# Nanobody variants against a Mucoromycota mitogen-activated protein kinase

The target was a mitogen-activated protein kinase from Mucoromycota, possibly a single domain of it.

Target sequence: MSSMSVQDAVETLSFPYYDQGLKAVAISDRDGVTLVKCLSSTASPSILEQVLPTTFAVANAQASKLGLKKNKSIVSIFGLHQVVQLDQSPLIITMVANAHANTGALLDLGNALKEITQVIVNAMQKQQAGNGGVV

Starting nanobody: QVQLVESGGGLVQAGGSLRLSCAASGFGVRILAAHWYRQAPGKEREWVAAIDVSGSGRHYADSVKGRFTISRDNAKNTVYLQMNSLKPEDTAVYYCNVLAADPHQLFFNYWGQGTQVTVSS

The two are predicted to dock like this:
Amino acid sequence: MSSMSVQDAVETLSFPYYDQGLKAVAISDRDGVTLVKCLSSTASPSILEQVLPTTFAVANAQASKLGLKKNKSIVSIFGLHQVVQLDQSPLIITMVANAHANTGALLDLGNALKEITQVIVNAMQKQQAGNGGVV
Amino acid sequence: QVQLVESGGGLVQAGGSLRLSCAASGFGVRILAAHWYRQAPGKEREWVAAIDVSGSGRHYADSVKGRFTISRDNAKNTVYLQMNSLKPEDTAVYYCNVLAADPHQLFFNYWGQGTQVTVSS
Repeated sequence: MSSMSVQDAVETLSFPYYDQGLKAVAISDRDGVTLVKCLSSTASPSILEQVLPTTFAVANAQASKLGLKKNKSIVSIFGLHQVVQLDQSPLIITMVANAHANTGALLDLGNALKEITQVIVNAMQKQQAGNGGVV
Repeated sequence: QVQLVESGGGLVQAGGSLRLSCAASGFGVRILAAHWYRQAPGKEREWVAAIDVSGSGRHYADSVKGRFTISRDNAKNTVYLQMNSLKPEDTAVYYCNVLAADPHQLFFNYWGQGTQVTVSS
């Protein structure tokens, strides 16, 4: 039994949602650098633009000024799509789905994906601590 | 290190029910998601159902919707597939597949050995 990549883990969690309107999942940093990207077979790669995570970072910072502590998620519903984004600082989870997809189901997927983002963050911290000697 | 043991398979008449169990053993392993697959002789393995870490994200193939229910008991580290209104077409070896994180924060897909389900007409 061998380990699997973070990419494969995200795909394993996400693929059951494709029949429910999910089109794409990405995990990125606040600057829009994509660490993981998964697309349903019918989705165009252009549906996951780097502007989505950078726009979220700005919007979420503004939402966090409401005096209710740090905002955790933003749901944006458009004519043909909805975008569900979760703050997993320093990472952002972005899901794009059909506008009529069940938003609650997407939030459930997002919560499951947080387990994977936490492993990524922990690995980044270990590598940063081990590679901190580059300084 | 992690072992998955499926159980609950067997021979049942059409219209009957079976409950499959997939018990995970191993120190410190957290189940992030679980899937059931099945494979009939001479056919490709097909996905049947999935459940996420929360237990509320449950998904089914169209061929089993309304008849099968996936669930999990995190205290027992066990995933279940309740199969009702069974049809001869459900005859297959059923495999559980578990996405897990170990204490070293690596991801693994673990596959059970399979349990035979046979539905007689």

All structures and binding outcomes were computational predictions, not measurements.

## Trial 1: Ser56 to Arg, Phe108 to Asn, Asn109 to Tyr

Binder Ser56 hydrogen-bonded to target Asp108, while Phe108 lay against target Ser2 and Ser3, and Asn109 against target Met4. When introduced together, the changes impaired predicted binding. The variant could not be placed reliably, leaving the cause unclear.

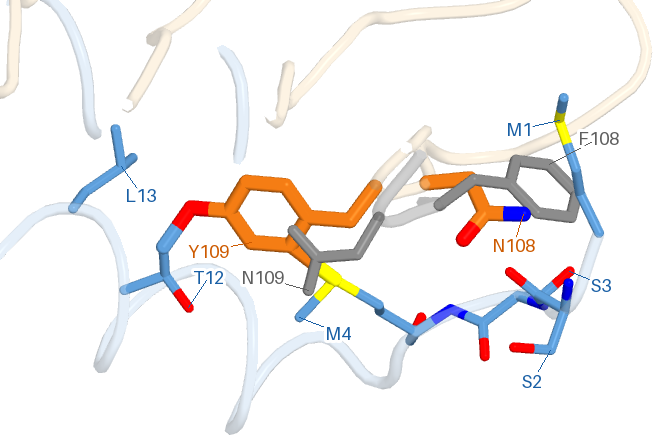
Binder Asn109 to Tyr and Phe108 to Asn near target Met1 to Met4, with old side chains gray, new ones orange and target residues blue. In every panel, a dashed line is a polar contact in that particular model; only those that persist from model to model count as bonds in the text.

## Trial 2: Leu106 to Thr, Phe108 to Asn

In the binder's CDR3, Leu106 had no consistent contact, and Phe108 rested on target Ser2 and Ser3. Given both changes, the binder was expected to bind far better and became the running best. Thr106 only grazed target Ser3, and Asn108 brushed target Ser2 to Met4. Smaller polar groups may have suited this serine-rich stretch, although neither change was isolated.

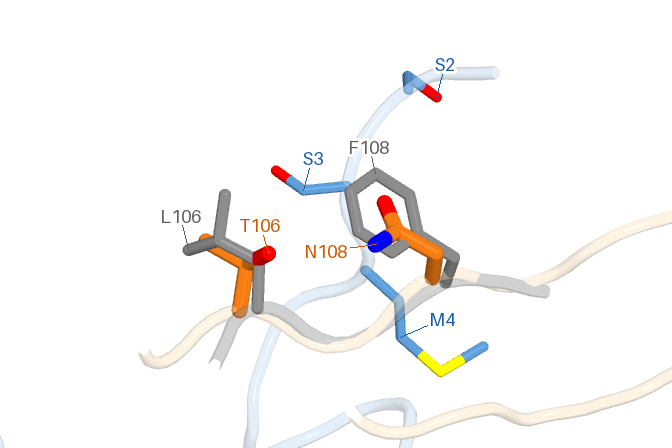
Binder Phe108 to Asn and Leu106 to Thr beside target Ser2, Ser3 and Met4.

## Trial 3: Leu32 to Phe, Asn109 to Ser

Binder Leu32 packed against target Glu115, and Asn109 against target Met4. The pair was notable for a large loss of predicted binding. No dependable pose emerged to explain it.

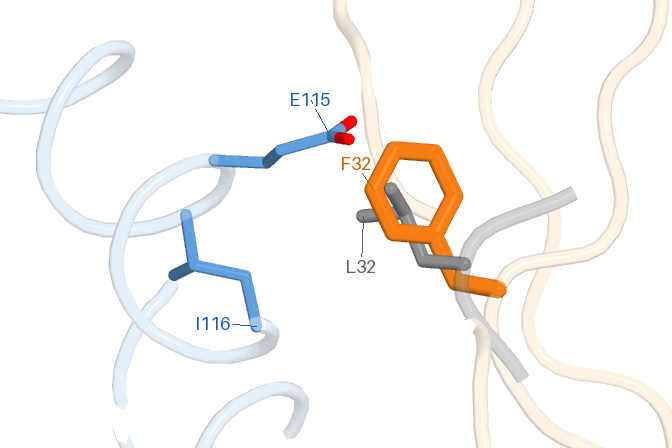
Binder Leu32 to Phe beside target Glu115 and Ile116.

## Trial 4: Ala33 to Thr, Val53 to Thr, Leu99 to Met

Binder Ala33 grazed target Leu13, Val53 met target Ala112, and Leu99 sat against target Met4, Ala9 and Leu13. Built from the running best, the variant was modelled as a far weaker binder. Its placement was uncertain, but the changes may have disturbed nonpolar packing.

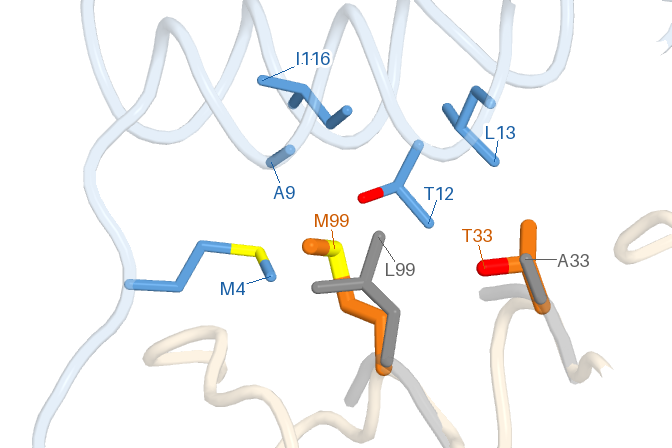
Binder Leu99 to Met and Ala33 to Thr, overlaid on the earlier pose, near target Met4, Ala9 and Leu13.

## Trial 5: Gly55 to Thr, Ala101 to Val

Neither binder residue touched the target consistently. Relative to the running best, the changes improved predicted binding, and both were carried forward. Thr55 packed against target Asp108, and Val101 brushed target Val119.

Elsewhere, binder His59 gained a hydrogen bond to target Tyr17, and binder Asn109 a backbone bond to target Ser2. Binder Val53 lost its packing on target Ala112, while binder Ser56 and His59 lost hydrogen bonds to target Asp108 and the Pro16 backbone, respectively. The benefit may have reflected this wider resettling.

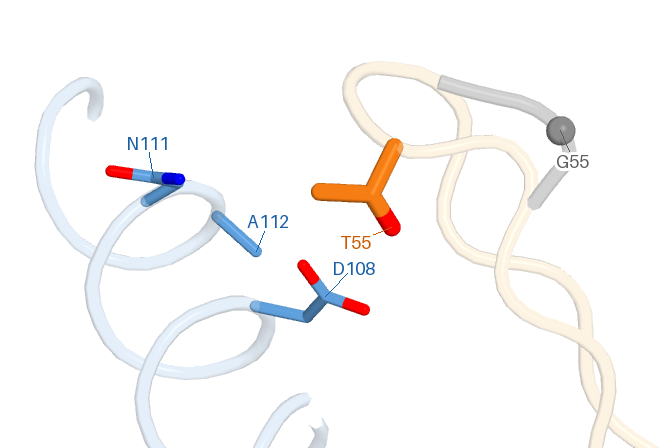
Binder Gly55 to Thr near target Asp108, Asn111 and Ala112, with the old binder overlaid on the new pose.

## Trial 6: His59 to Phe, Phe107 to Ile, Asn109 to Tyr

Binder His59 hydrogen-bonded to target Tyr17 and Gln20, and Phe107 lay among target Met4, Val6, Ala9, Ile116 and Val119. The backbones of Phe107 and Asn109 paired with target Met4 and Ser2. When introduced, the changes greatly impaired predicted binding.

Phe59 packed without hydrogen bonds. Ile107 lost target Met4 and Val6 and bonded to Ser5, while Tyr109 moved to target Asp8 and Thr12. The new bonds apparently could not offset the lost contacts, which included the backbone pairing.

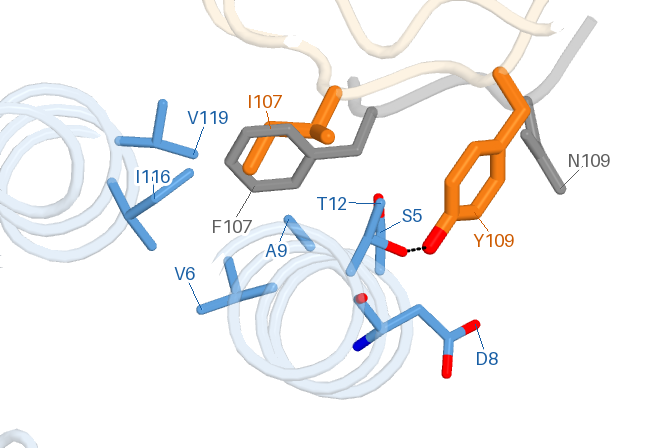
Binder Phe107 to Ile and Asn109 to Tyr near target Ser5, Asp8, Ala9, Thr12, Ile116 and Val119.

## Trial 7: Leu32 to Glu, Ala50 to Val

Binder Leu32 rested on target Glu115, and Ala50 lightly touched target Pro16. Given these changes, the binder was expected to bind far worse. No reliable pose was found, although repulsion between the new carboxylate and target Glu115 was a plausible contributor.

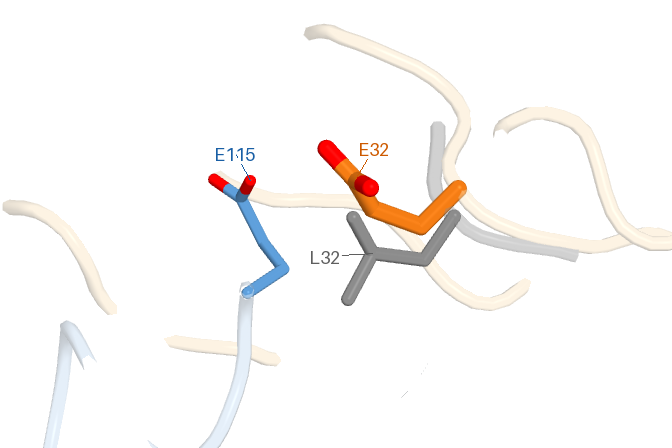
Binder Leu32 to Glu, overlaid on the earlier pose, beside target Glu115.

## Trial 8: Leu32 to Phe, Asp52 to Asn

Binder Leu32 contacted target Glu115, and Asp52 hydrogen-bonded to target Tyr17. This combination lowered predicted binding. Phe32 additionally reached target Leu13 and Ile116, and Asn52 bonded to target Tyr17 and Asp108. However, binder His35 lost target Thr12, and binder Leu99 lost target Ala9, suggesting that local gains compromised the fit elsewhere.

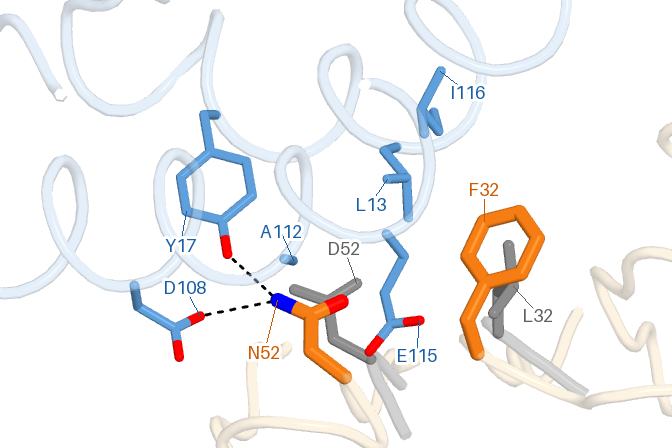
Binder Asp52 to Asn and Leu32 to Phe near target Leu13, Tyr17, Asp108, Glu115 and Ile116.

## Trial 9: Asp52 to Glu, Ser54 to Lys, Thr55 to Phe

In the binder's CDR2, Asp52 bonded to target Tyr17, Ser54 skimmed target Asn111 and Ala112, and Thr55 met target Asp108. The variant was modelled as neither stronger nor weaker and was not retained. Glu52 kept the hydrogen bond, Lys54 formed a salt bridge with target Glu115, and Phe55 covered target Asn111 and Ala112. The cost of desolvating the charges may have offset the bridge.

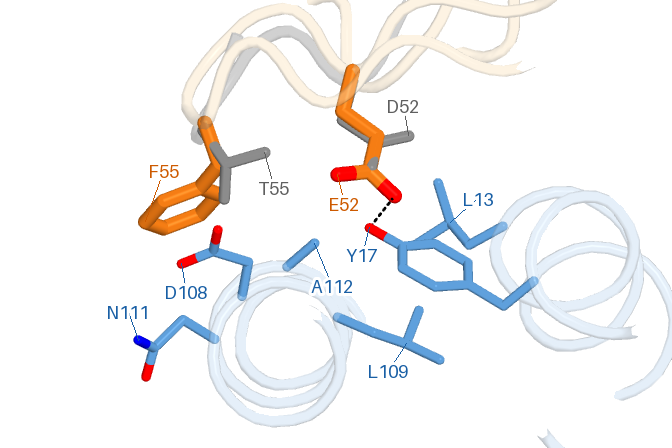
Binder Thr55 to Phe and Asp52 to Glu near target Tyr17, Asp108, Asn111 and Ala112.

## Trial 10: Asp52 to Gly, Gln105 to Tyr

Binder Asp52 bonded to target Tyr17, and Gln105 lay on target Val119. Relative to the running best, the changes made a far poorer predicted binder. Tyr105 contacted target Val119 and Asn122, but Gly52 held no steady contact, and binder Thr55 and Tyr110 lost their packing. Removing the hydrogen-bonding side chain at position 52 may have contributed.

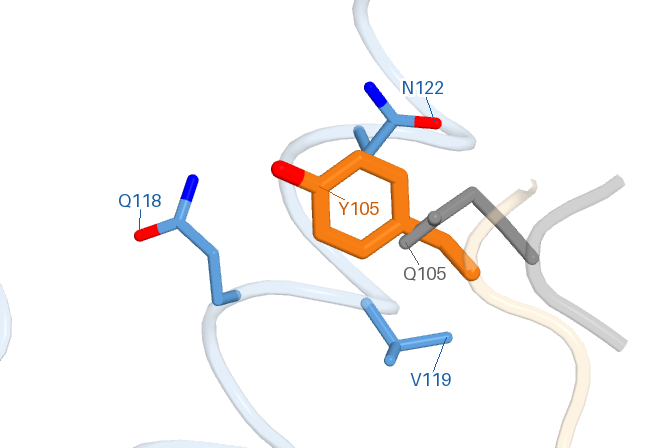
Binder Gln105 to Tyr beside target Gln118, Val119 and Asn122.

## Trial 11: His59 to Tyr, Thr106 to Glu, Asn109 to Ser

Binder His59 bonded to target Tyr17 and Gln20, Thr106 grazed target Ser3, and Asn109 engaged target Ser2 and Met4. When introduced, the changes sharply reduced predicted binding. Glu106 and Ser109 preserved the earlier contacts, whereas Tyr59 lost the bond to target Gln20, perhaps because its larger ring could not reproduce histidine's geometry.

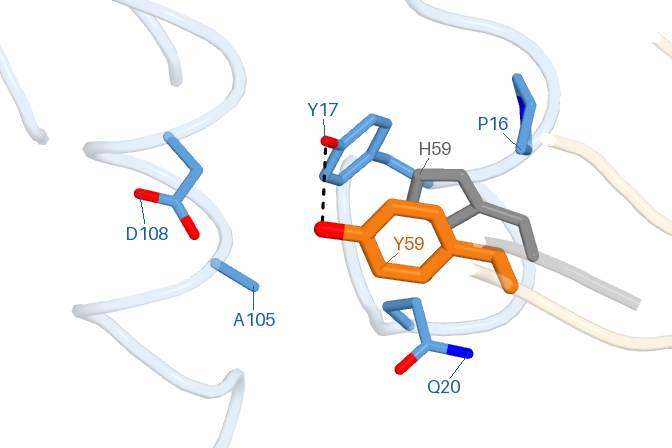
Binder His59 to Tyr near target Pro16, Tyr17, Gln20 and Asp108.

## Trial 12: Ala50 to Val, Ser54 to Ile

Binder Ala50 brushed target Pro16, and Ser54 skimmed target Asn111 and Ala112. Given both changes, the binder was expected to bind much more weakly. Ile54 reached target Glu115, and Val50 packed against target Pro16, which binder His59 no longer did. Valine may have crowded the histidine, consistent with trial 7, although it was never tested alone.

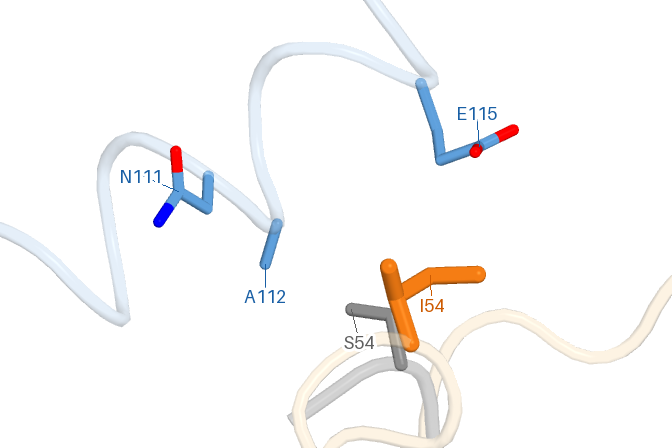
Binder Ser54 to Ile near target Asn111, Ala112 and Glu115.

## Trial 13: Val101 to Thr, Asn108 to Gly

Binder Val101 grazed target Val119, and Asn108 by now rested on target Met1. The pair left predicted binding about the same and was not kept. Thr101 had no stable partner, and Gly108 brushed target Ser2 to Met4. New packing by binder His35, Val53 and Ser54 may have balanced the loss of binder Thr55's packing and His59's bond to target Tyr17.

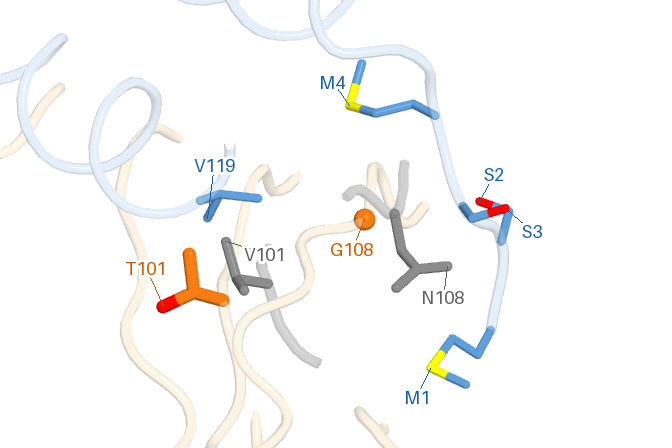
Binder Asn108 to Gly and Val101 to Thr near target Met1 to Met4 and Val119.

## Trial 14: Arg30 to Asn, His59 to Tyr, Asn108 to Met

Binder Arg30 formed a salt bridge with target Glu115, His59 bonded to target Tyr17 and Gln20, and Asn108 touched target Met1. Built from the running best, this variant was computed to be far weaker. Met108 spread over target Met1 to Ser3, but the salt bridge and the bond to target Gln20 disappeared. Either loss could have mattered.

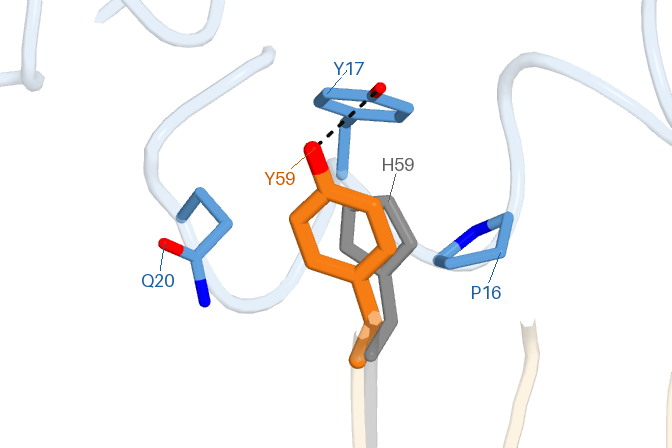
Binder His59 to Tyr beside target Pro16, Tyr17 and Gln20.

## Trial 15: Ala33 to Ser, Gln105 to Gly, Asn109 to Ser

Binder Ala33 grazed target Leu13, Gln105 lay on target Val119, and Asn109 engaged target Ser2 and Met4. Relative to the running best, the changes made a better predicted binder and were carried forward. Ser33 brushed target Thr12 and Leu13, Gly105 skimmed target Val119, and Ser109 kept its predecessor's contacts. Binder His35 lost its bond to the target Thr12 backbone. These contacts did not explain the gain.

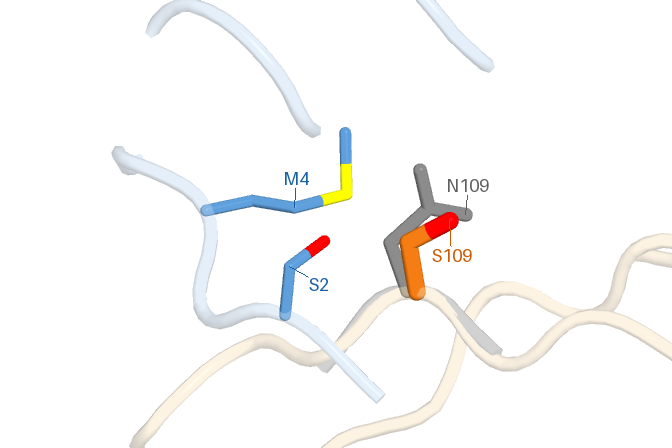
Binder Asn109 to Ser beside target Ser2 and Met4.

## Trial 16: Arg30 to Lys, Ser54 to Ile

Binder Arg30 paired with target Glu115, and Ser54 lightly touched target Asn111 and Ala112. When introduced, the changes had little effect on predicted binding and were not retained. Lys30 preserved the salt bridge, and Ile54 packed against the same glutamate. Either positive side chain seemed adequate, and the apparent tolerance of Ile54 cast further suspicion on Val50 in trial 12.

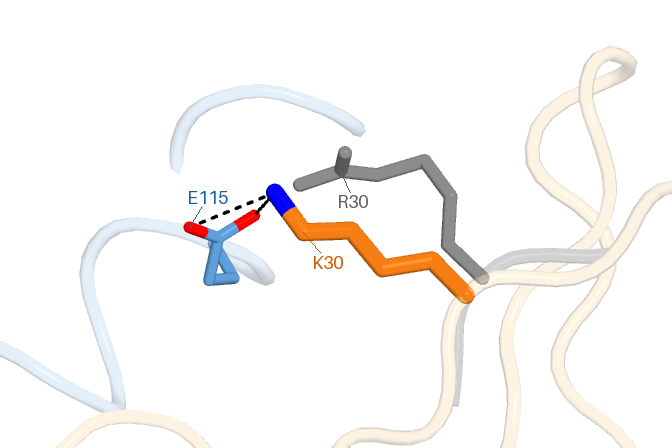
Binder Arg30 to Lys beside target Glu115.

## The final design and what the predictions favored

The overall best came from trial 15 and was predicted to bind far better than the start, with a confidently modelled interface. It carried Ala33 to Ser, Gly55 to Thr, Ala101 to Val, Gln105 to Gly, Leu106 to Thr, Phe108 to Asn and Asn109 to Ser.

Final sequence: QVQLVESGGGLVQAGGSLRLSCAASGFGVRILSAHWYRQAPGKEREWVAAIDVSTSGRHYADSVKGRFTISRDNAKNTVYLQMNSLKPEDTAVYYCNVLAVDPHGTFNSYWGQGTQVTVSS

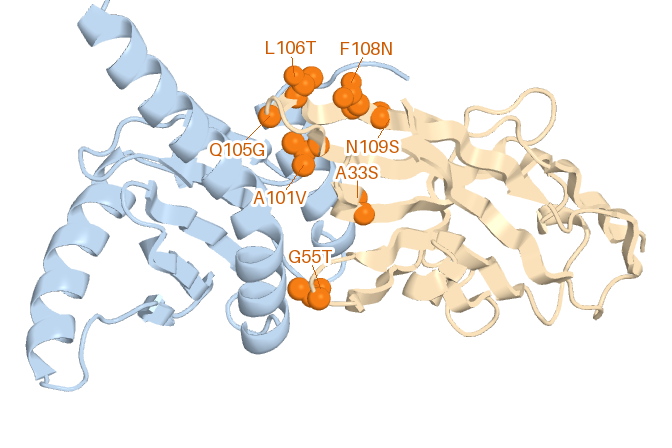
The final complex, with the target pale blue, the binder pale orange and side chains differing from the start as orange spheres.

Because changes always came in groups, preferences at single positions remained inferences. The predictions favored hydrophobic binder Leu99 and Phe107 against the target patch around Met4, Ala9, Leu13, Ile116 and Val119, with binder positions 107 and 109 pairing with the target's N-terminal backbone. Small or neutral polar residues suited binder positions 105, 106, 108 and 109.

Around this core, they favored a positive charge at binder position 30 and leucine at 32 against target Glu115, an acidic residue at 52 for target Tyr17, and histidine at 59 for target Tyr17 and Gln20. Binder His35 and Trp47 covered target Phe15, binder Thr55 met target Asp108 and Ala112, and binder Lys65 formed a salt bridge with target Asp19. The binder changes to avoid, on these predictions, were Phe or Glu at 32, Val at 50, Gly at 52, Phe or Tyr at 59, loss of the charge at 30, and disruption of the packing at 99 and 107.